# Design review: a minibinder for anthranilate phosphoribosyltransferase

The binder covers a patch of Thermoactinomycetaceae anthranilate phosphoribosyltransferase where a loop runs beside helices bearing acidic side chains. All structures here are models, so every effect on binding is a prediction rather than a measurement.

Target: MMFNLIKEVGRGKKGAKNLSYEQARTGAEQIISGRATPAQIGAFLVAERIKMESADEILSFVDALRERIIRHPIPNSLDCAGPYDGRRKSFLATLPVAFVLAADGLPVTLHGCRTLPPKFGSTALDLFHSLKLYPDRCSPEALQTAADQTRFLFVPAERWCPPLADLRHLREEIGIRTLFNTAEKLLRYSDAPLQTVGVFHQTAVEKMQVLLTRIGVRRGLIVQGVDGSEDLPVNRRARITVVQGDNSQSMVLDPADYGFNDGELPVLEWTIEKQATHLLEVLEGQKSSTHRNMVIWNSGIRLWFAERVGTIEEGMERATQLLDDGLALERFQRWSKQIEAAASQSVDTSSPPPERA

Starting binder: MSRSRNGRPTAFDRMTPRQRRRLERLVRRERRRAADDPDLRLSLLIIQRGIANGNGQAIVKTLRKLAALGYTPTVRRVRRIAS

Predicted complex (target, then binder):
């Protein structure tokens, strides 16, 4: 079974063809259920990467993974899908943005795990661990309760989607980007009708439009952001594409038109400690700089995208006020208290949180 | 330190520190007066950010929008400080 699929996608550049949804779904079931061997999985993923995965091939894996997730539907919410392999060269603005949006009353879902290849960068979960917050030790019910009370849901993906945990070691051995790096962002743990997602290049925008439509997103924001993430830079123009139904509209957003004048960010390796320091500085208001500006910019754009305000300018005003009044910090603190209480009461001792490498 | 990534310099980029402080005070006062007028208030917020960040092009662009919306007295007062 699996070796026939590998033969089809591995024929070489001229002979390799995209699998049908049904063929790819069969392969996904074999890989996710553990029936495929490590050699078969590795060969398939690398061949797919070289061939360039089709939307049907990615969707087949999304659907198979999605049958195995824990779900907490949150109507009228926004899913901010960031790279699971983390950040090396950019500030994780989406994390403080999520608390600004939650403070406005917009429910937000983030999801992820410990860092992954190829980047092995800093992730939101790694950041929480550095702050002694362990959402991956909390029951699904405790995380749902925290989300209901604070409007912020963080999904520990390897707990809520066990096949991703099962595949971690193999993905670390392969070491390159695979279709899982795309599929894992699209599982819609909260069934959010709104989703942001990053792409590196314009050529990926059409595939992402198809994927967002096929997984049932009502309105999507595709961002050509920093490092291919959902975060727009505050020091240069970036292209976005708004997808709704059969329609899409692309535009270039220039933060300079909104009064920003931030220079080029230094090329630095972002450690988890630097990420945590800047997160807290932005939320606490102790230091305002490019990072605060990036949070205001991205918050304003996402409030506008979510139709909570009529213009990006209005969204930026609201984000600024929520930061200055300490309401985003209050939201972070309320969520953190719920996580601390829930993690100390953990009922799942058979699967302790992974130790970081 | 401001970087010149925002296009050609404007009169607002050439303000003395005294002019800049005067403009900051004017914009704060006009924003308070405009509390119930979102079109003016949000535009003045962009201008305020442009002053703080040394982004004269954003100020000029926003003043053009305000003039088109009929806020001529405010536009004249802002321009006069940088002249």
């Amino acid at each position: 079974m699996m070796f026939n699929l590998i033969k089809e996608v591995g024929r070489g550049k001229k002979g390799a063809k995209n699998l049908s949804y049904e063929q790819a779904r069969t392969g996904a079931e074999q890989i996710i259920s553990g029936r495929a061997t490590p050699a078969q999985i590795g060969a398939f993923l690398v061949a797919e990467r070289i061939k360039m995965e089709s939307a049907d091939e990615i969707l087949s894996f999304v659907d198979a993974l999605r049958e195995r997730i824990i779900r907490h539907p949150i109507p009228n919410s926004l899913d901010c899908a960031g790279p699971y392999d983390g950040r090396r060269k950019s500030f994780l603005a989406t994390l403080p943005v999520a608390f600004v949006l939650a403070a406005d009353g917009l429910p937000v879902t983030l999801h992820g795990c410990r860092t992954l290849p190829p980047k092995f960068g800093s992730t939101a979960l790694d950041l929480f661990h550095s702050l002694k917050l362990y959402p991956d030790r909390c029951s699904p019910e405790a995380l749902q309760t925290a989300a209901d009370q604070t409007r912020f849901l963080f999904v520990p993906a390897e707990r809520w989607c066990p096949p991703l945990a099962d595949l971690r070691h193999l993905r670390e051995e392969i070491g390159i980007r695979t279709l899982f790096n795309t599929a894992e962002k699209l599982l819609r743990y909260s069934d959010a009708p709104l989703q942001t997602v990053g792409v590196f290049h314009q050529t990926a925008v059409e595939k992402m439009q198809v994927l967002l439509t096929r997984i049932g997103v009502r309105r999507g924001l595709i961002v050509q952001g920093v490092d291919g993430s959902e975060d727009l830079p505050v020091n240069r123009r970036a292209r976005i594409t708004v997808v709704q139904g059969d329609n899409s509209q692309s535009m270039v957003l220039d933060p300079a038109d909104y009064g920003f004048n931030d220079g080029e960010l230094p090329v630095l390796e972002w450690t988890i400690e630097k990420q945590a320091t800047h997160l807290l500085e932005v939320l606490e208001g102790q230091k305002s700089s490019t990072h605060r500006n990036m949070v205001i910019w991205n918050s304003g754009i996402r409030l506008w995208f979510a139709e909570r305000v009529g213009t990006i300018e209005e969204g930026m005003e609201r984000a600024t006020q929520l930061l200055d009044d300490g309401l985003a910090l209050e939201r972070f603190q309320r969520w953190s208290k719920q996580i601390e209480a829930a993690a100390s009461q953990s009922v799942d001792t058979s699967s302790p949180p992974p130790e970081r490498a | 330190m401001s970087r010149s990534r925002n296009g050609r310099p404007t009169a607002f980029d050439r303000m003395t520190p005294r002019q800049r402080r005067r403009l900051e005070r004017l914009v704060r006062r006009e924003r308070r007066r405009a509390a119930d007028d979102p079109d003016l208030r949000l535009s003045l917020l962009i201008i305020q950010r442009g002053i703080a960040n040394g982004n004269g092009q954003a100020i000029v662009k926003t003043l053009r929008k305000l003039a088109a919306l009929g806020y001529t007295p405010t536009v004249r007062r802002v321009r006069r400080i940088a002249s």

The 83-residue binder lays its second helix across the target's Tyr258, Glu313, Glu314 and Glu317, then follows the target's Gly259–Asn261 loop. Each mutant is made from the incumbent, the best design so far. Every change is in the binder, and residues numbered above 200 always belong to the target.

## Mutant 1

Relative to the incumbent, Asn6Tyr/Asn55Asp/Ala58Gly is predicted to weaken the association greatly. No reliable pose emerges. In the incumbent, loop residue Asn55 hydrogen-bonds to the backbone of Ala256 and Phe260, while Asn6 and Ala58 only graze the target. Aspartate lacks asparagine's hydrogen-bond donor and glycine may loosen helix 3, so either could contribute.

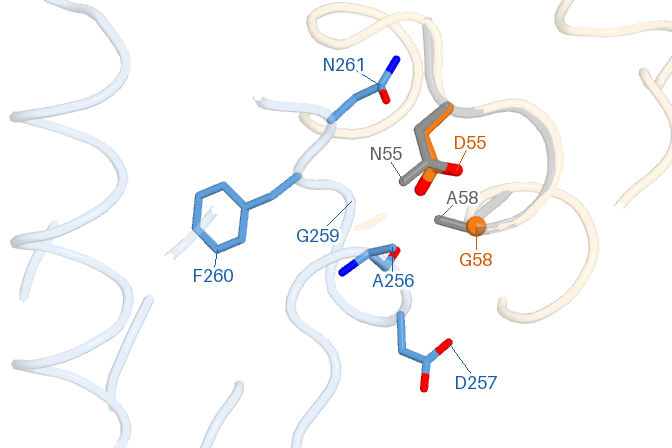
Asn55Asp and Ala58Gly, overlaid on the earlier pose near Ala256 and Phe260, with old side chains gray, new ones orange and target residues blue. Dashes in these pictures mark polar contacts in a single prediction; the description keeps to bonds found in a majority of the models.

## Mutant 2

Arg5Lys/Ala58Pro appears highly detrimental to predicted binding. The model cannot place this mutant with confidence. Both original residues sit at the fringe, Arg5 brushing Asn261 and Ala58 brushing Ala256, Asp257 and Gly259. Their contacts explain little, though proline could distort helix 3.

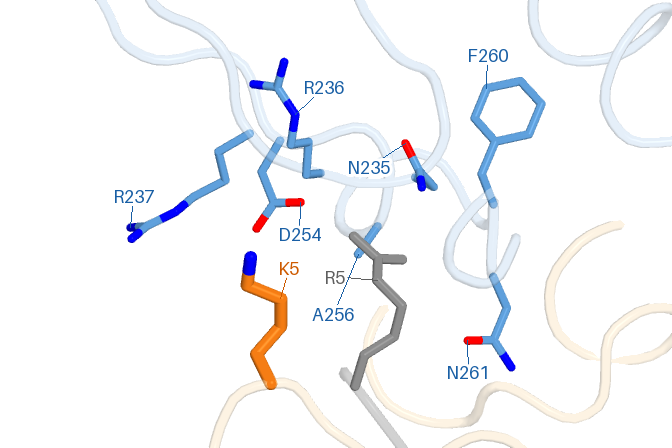
Arg5Lys, overlaid on the earlier pose near the target's Asn235, Arg236 and Asn261.

## Mutant 3

Predicted affinity after Arg3Lys/Asn6His/Ala58Val: sharply reduced. The binding mode becomes uncertain. Arg3, in the N-terminal loop, rests against Gly263 in the incumbent, and the other two positions make only glancing contact. Branched valine suits a helix less well than alanine, but the cause is unresolved.

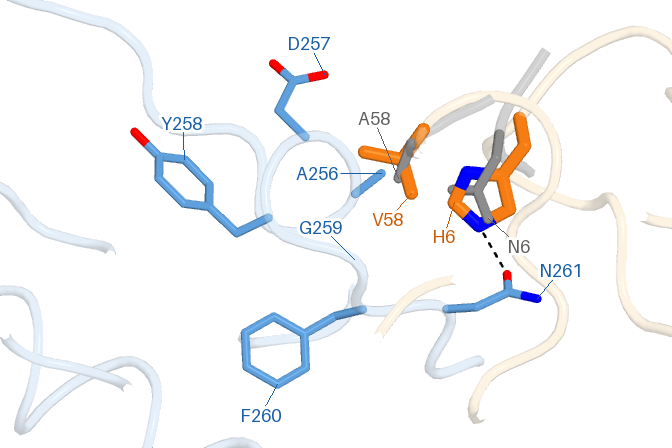
Ala58Val and Asn6His beside the target's Ala256–Asn261 stretch.

## Mutant 4

Arg41His/Leu45Ile/Asn53Lys appears to impair modeled binding severely. No dependable complex results. All three lie in helix 2: Arg41 forms a salt bridge with Glu317, Leu45 leans on that glutamate, and Asn53 hydrogen-bonds with Gly259 and Asn261. Shorter, mostly neutral histidine is unlikely to keep the bridge, and lysine may fit the loop poorly.

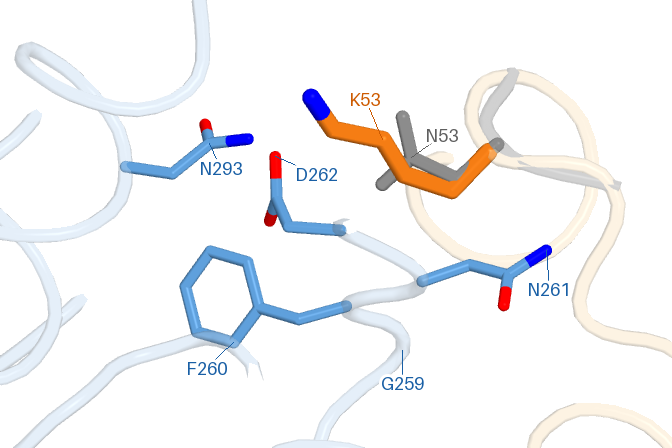
Asn53Lys, overlaid on the earlier pose near the target's Gly259, Asn261 and Asn293.

## Mutant 5

Here Leu45Met/Ile46Thr/Arg49His is examined. Predicted binding is enhanced, and this mutant becomes the incumbent. Met45 extends leucine's contact with Glu317 to Glu313 and Met316. Thr46 keeps Tyr258 but loses Glu313, while His49 stays against Gly259 and Phe260 without arginine's hydrogen bond to the Tyr258 backbone.

Elsewhere, Asn53 gains contact with Phe260 and a hydrogen bond to Asn293, Arg5 meets Asp262, and Gly54 loses its backbone bond to Asn261. Broader coverage by flexible methionine may outweigh the losses, though no change is isolated.

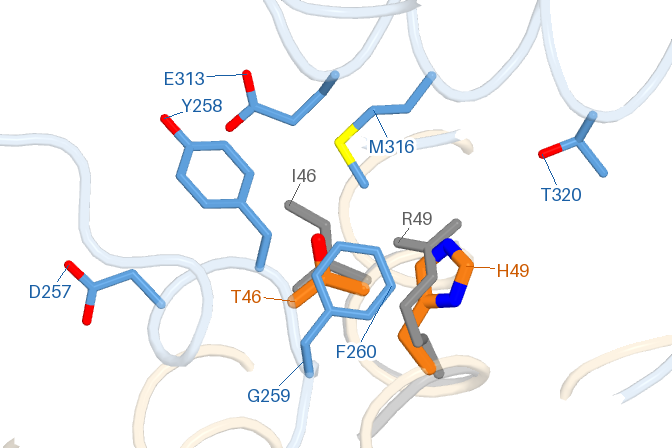
Arg49His and Ile46Thr near the target's Tyr258, Phe260 and Glu313.

## Mutant 6

Compared with the new incumbent, Arg31Lys/Asn53Phe/Lys61Glu greatly weakens the computed association. No trustworthy pose remains. Phenylalanine cannot reproduce the side-chain hydrogen bonds of Asn53, and Glu61 puts like charge where helix 3 had a salt bridge to Asp257. Lys31, in helix 1, keeps the charge that paired with Glu317 but has less reach.

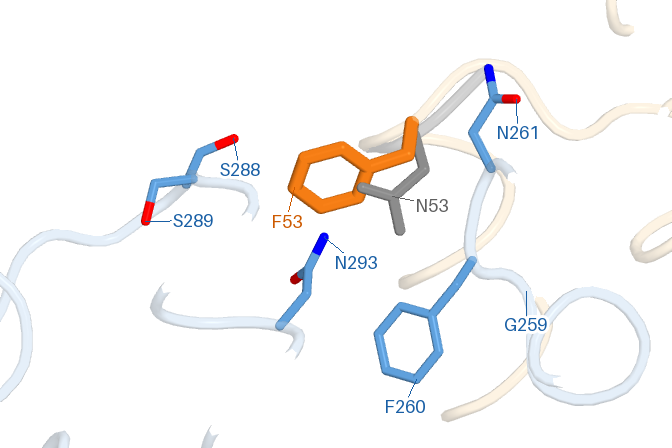
Asn53Phe, overlaid on the earlier pose near the target's Gly259, Asn261 and Asn293.

## Mutant 7

Leu42Thr/Asn53Tyr/Lys61Glu appears strongly detrimental to modeled binding. Again the placement is unreliable. Leu42 lies across Glu313, Glu314 and Glu317, a surface that smaller threonine probably covers less well. An aromatic residue at 53 and the charge reversal at 61 recur together, so their effects cannot be separated.

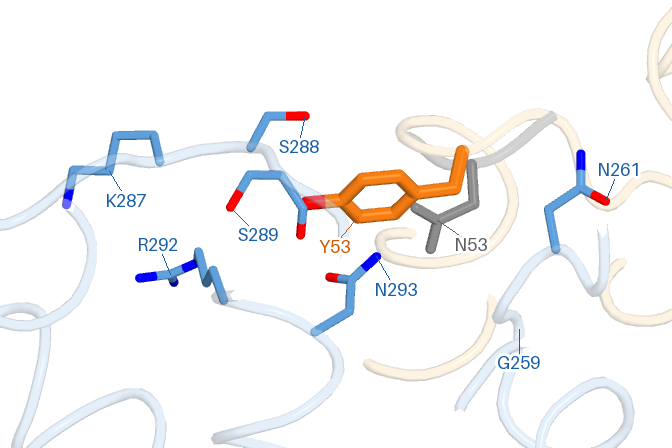
Asn53Tyr, overlaid on the earlier pose near the target's Asn261, Arg292 and Asn293.

## Mutant 8

Computed affinity after Met45Tyr/Thr46Ile: improved. Both changes are carried forward. Tyr45 gives up Glu313 but lies against Met316, Glu317 and Thr320, hydrogen-bonding to Thr320 and the Met316 backbone. A ring tipped with a hydroxyl seems well suited to this partly polar helix face.

Restoring Ile46 recovers contact with Glu313 alongside Tyr258, so either change may help. Gly54 also regains its bond to Asn261, while Arg5 leaves Asp262.

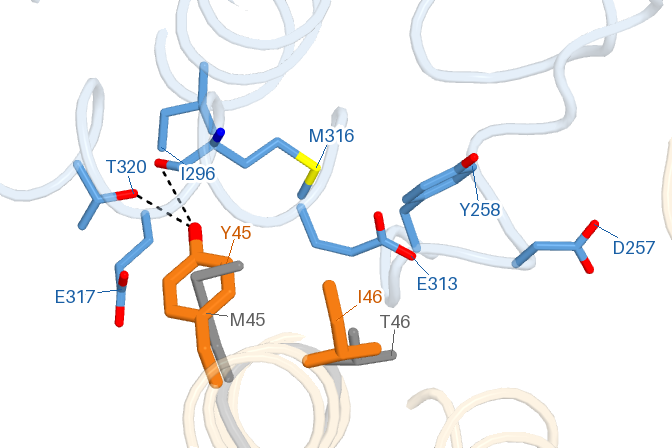
Met45Tyr and Thr46Ile near the target's Tyr258, Met316, Glu317 and Thr320.

## Mutant 9

Arg3His/Arg31Phe appears to impair predicted binding greatly. Arg3 hydrogen-bonds to the Asn261 backbone in the incumbent, whereas His3 finds no lasting partner. Phe31 still touches Glu317 but cannot form arginine's salt bridge, and Leu42 loses Glu313. The lost polar interactions are a plausible cause.

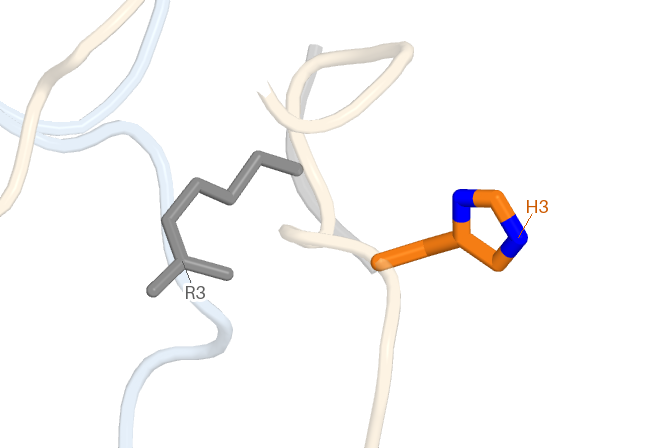
Arg3His, with the old binder overlaid on the new pose and no target residue close enough to draw.

## Mutant 10

Next comes Ser4Trp/Ala58Ile/Lys61Ser. Modeled binding is much diminished, and the binder adopts a different pose. Ile58 now meets the target's Arg68 and Ile69, and Ser61 meets that same arginine. Position 4 has no stable contact before or after. Losing the Lys61 bridge to Asp257 and adding bulk at 58 may disfavor the original site.

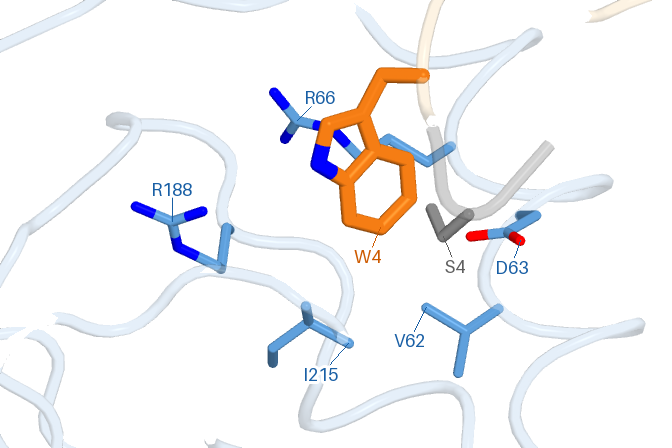
Ser4Trp, with the old binder overlaid on the new pose, near the target's Val62, Asp63 and Arg66.

## Mutant 11

Against the incumbent, Arg5Lys/Ala58Leu weakens the predicted association considerably. Arg5 forms a salt bridge with Asp254 in the incumbent, but Lys5 makes no consistent contact. Leu58 merely skims Gly259. His49 gains a Tyr258 backbone bond and contact with Met316, yet Ile46 leaves Tyr258, and the bonds from Asn53 to Gly259 and Gly54 to Asn261 disappear. This suggests a poorer fit along the target loop.

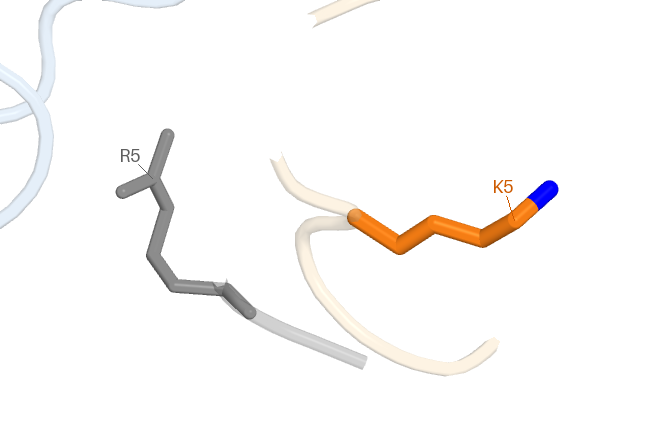
Arg5Lys, with the old binder overlaid on the new pose and no target residue within drawing range.

## Mutant 12

Arg41Gln/Asn53Val/Ala58Leu appears very detrimental to computed binding. The model settles on no credible arrangement. Glutamine removes the charge that pairs with Glu317, and valine removes the amide facing Gly259 and Asn293. Either could matter, as could the larger residue at 58.

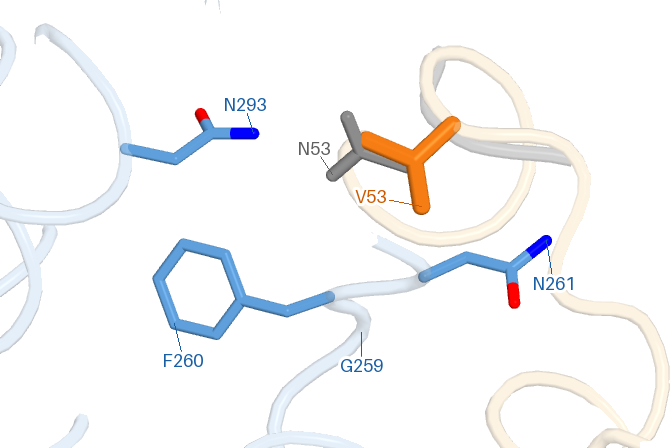
Asn53Val, overlaid on the earlier pose near the target's Gly259, Asn261 and Asn293.

## Mutant 13

Predicted affinity after Arg5Lys/Leu42Tyr: greatly reduced. Lys5 exchanges the Asp254 salt bridge for hydrogen bonds to the backbone of Asn235 and Asp262. Tyr42 keeps Glu314 and Glu317 but loses Glu313.

Ile46 gains Met316 and Lys65 pairs with Glu313. However, Arg41 packs less against Glu317, and the bonds from Tyr45 to Met316 and Asn53 to Asn293 are lost. The larger ring may unsettle helix 2, although Lys5 could share responsibility.

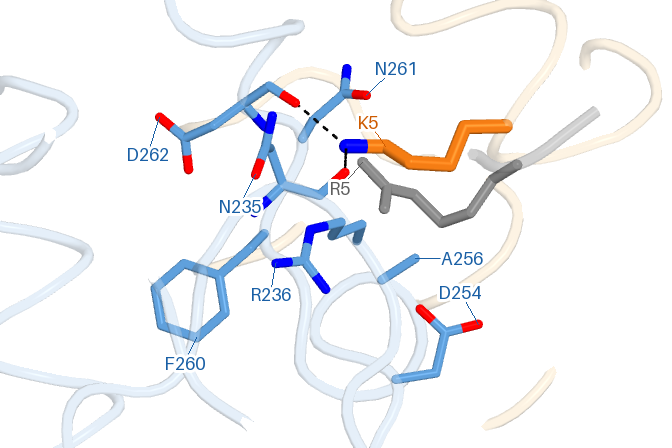
Arg5Lys near the target's Asn235, Asp254 and Asp262.

## Mutant 14

Leu42Arg/Asn53Arg/Asn55Gln appears to impair modeled binding severely. No convincing pose is found, even though Arg42 would complement the glutamates that leucine covers. Both asparagines that bond to the target backbone are also lengthened, which could misalign their polar groups.

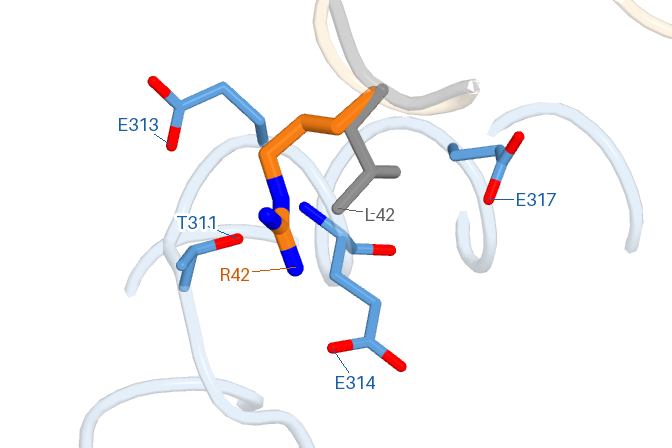
Leu42Arg, overlaid on the earlier pose near the target's Glu313, Glu314 and Glu317.

## Mutant 15

Here His49Leu/Ile81Val/Ser83Arg is examined. Predicted binding is enhanced, making this the incumbent. Leu49 contacts Gly259 and Phe260 just as histidine does, and a nonpolar side chain may suit that surface better. Positions 81 and 83, at the C-terminal end, have no persistent target contact before or after. Arg5 newly rests against Arg236. The contacts alone do not establish which change helps.

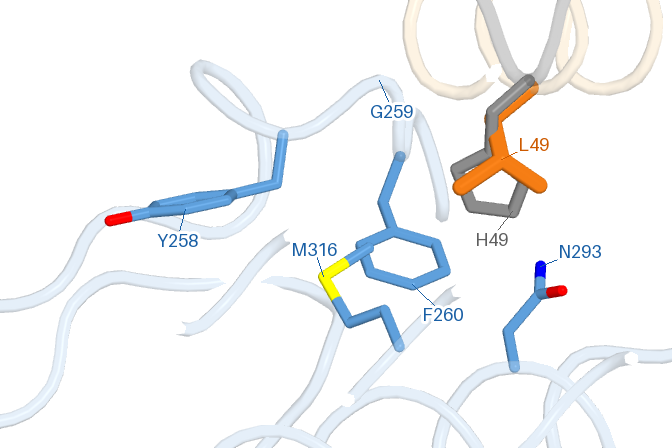
His49Leu near the target's Gly259, Phe260 and Met316.

## Mutant 16

Relative to that incumbent, Ser2Leu/Leu42Ile is expected to weaken the association greatly. The pose is no longer well defined. Ser2 only brushes Asn261, whereas Leu42 spans three glutamates. Isoleucine is equally large but branches nearer the backbone, so shape may matter at 42, though Leu2 cannot be excluded.

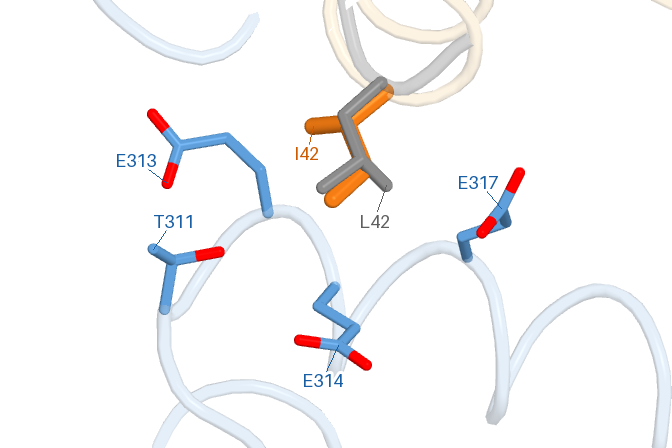
Leu42Ile, overlaid on the earlier pose near the target's Glu313, Glu314 and Glu317.

## Mutant 17

Arg5Gln/Leu42Phe/Tyr45Leu appears highly detrimental to predicted binding. Gln5 loses arginine's backbone bond to Asn235 and its packing against Asn235 and Arg236. Phe42 retains all three glutamate contacts. Leu45 keeps Met316 and Glu317 but forfeits Thr320 and both of tyrosine's hydrogen bonds. The losses at 5 and 45 offer the likeliest explanation.

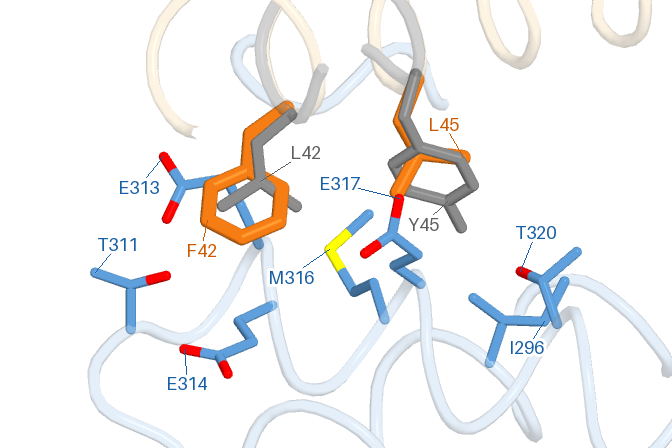
Tyr45Leu and Leu42Phe near the target's Glu313, Met316, Glu317 and Thr320.

## What this target wants

Mutant 15 is the best design overall, with a confidently modeled interface and far better predicted binding than the start. Its net changes are Leu45Tyr/Arg49Leu/Ile81Val/Ser83Arg.

Final binder: MSRSRNGRPTAFDRMTPRQRRRLERLVRRERRRAADDPDLRLSLYIIQLGIANGNGQAIVKTLRKLAALGYTPTVRRVRRVAR

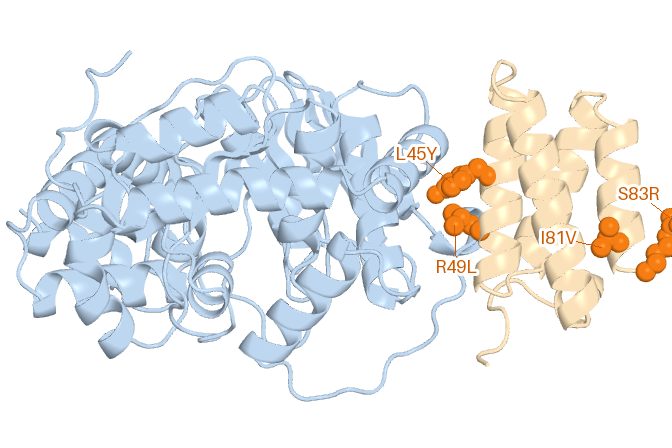
The final complex, with the target pale blue, the binder pale orange and side chains that differ from the start as orange spheres.

Every mutant combines changes, so preferences at single positions are inferences. Along helix 2, the predictions favor leucine at 42 across the glutamates, tyrosine at 45 bonding to Met316 and Thr320, isoleucine at 46 against Tyr258, and leucine at 49 over Gly259 and Phe260.

At the target loop, they favor the short amides of Asn53 and Asn55, with Gly54 bonding to Asn261 between them. They also favor positive charge around this core: Arg31 and Arg41 for Glu317, and Lys61 for Asp257. Arg5 adds contacts at Asn235 and Arg236.

The models argue against reversing the charge at 61, trading away the interface arginines at 5, 31 and 41, or replacing Leu42, Asn53, Asn55 or the small Ala58. Every mutant that does so is predicted to bind far worse, even when the substitution looks conservative.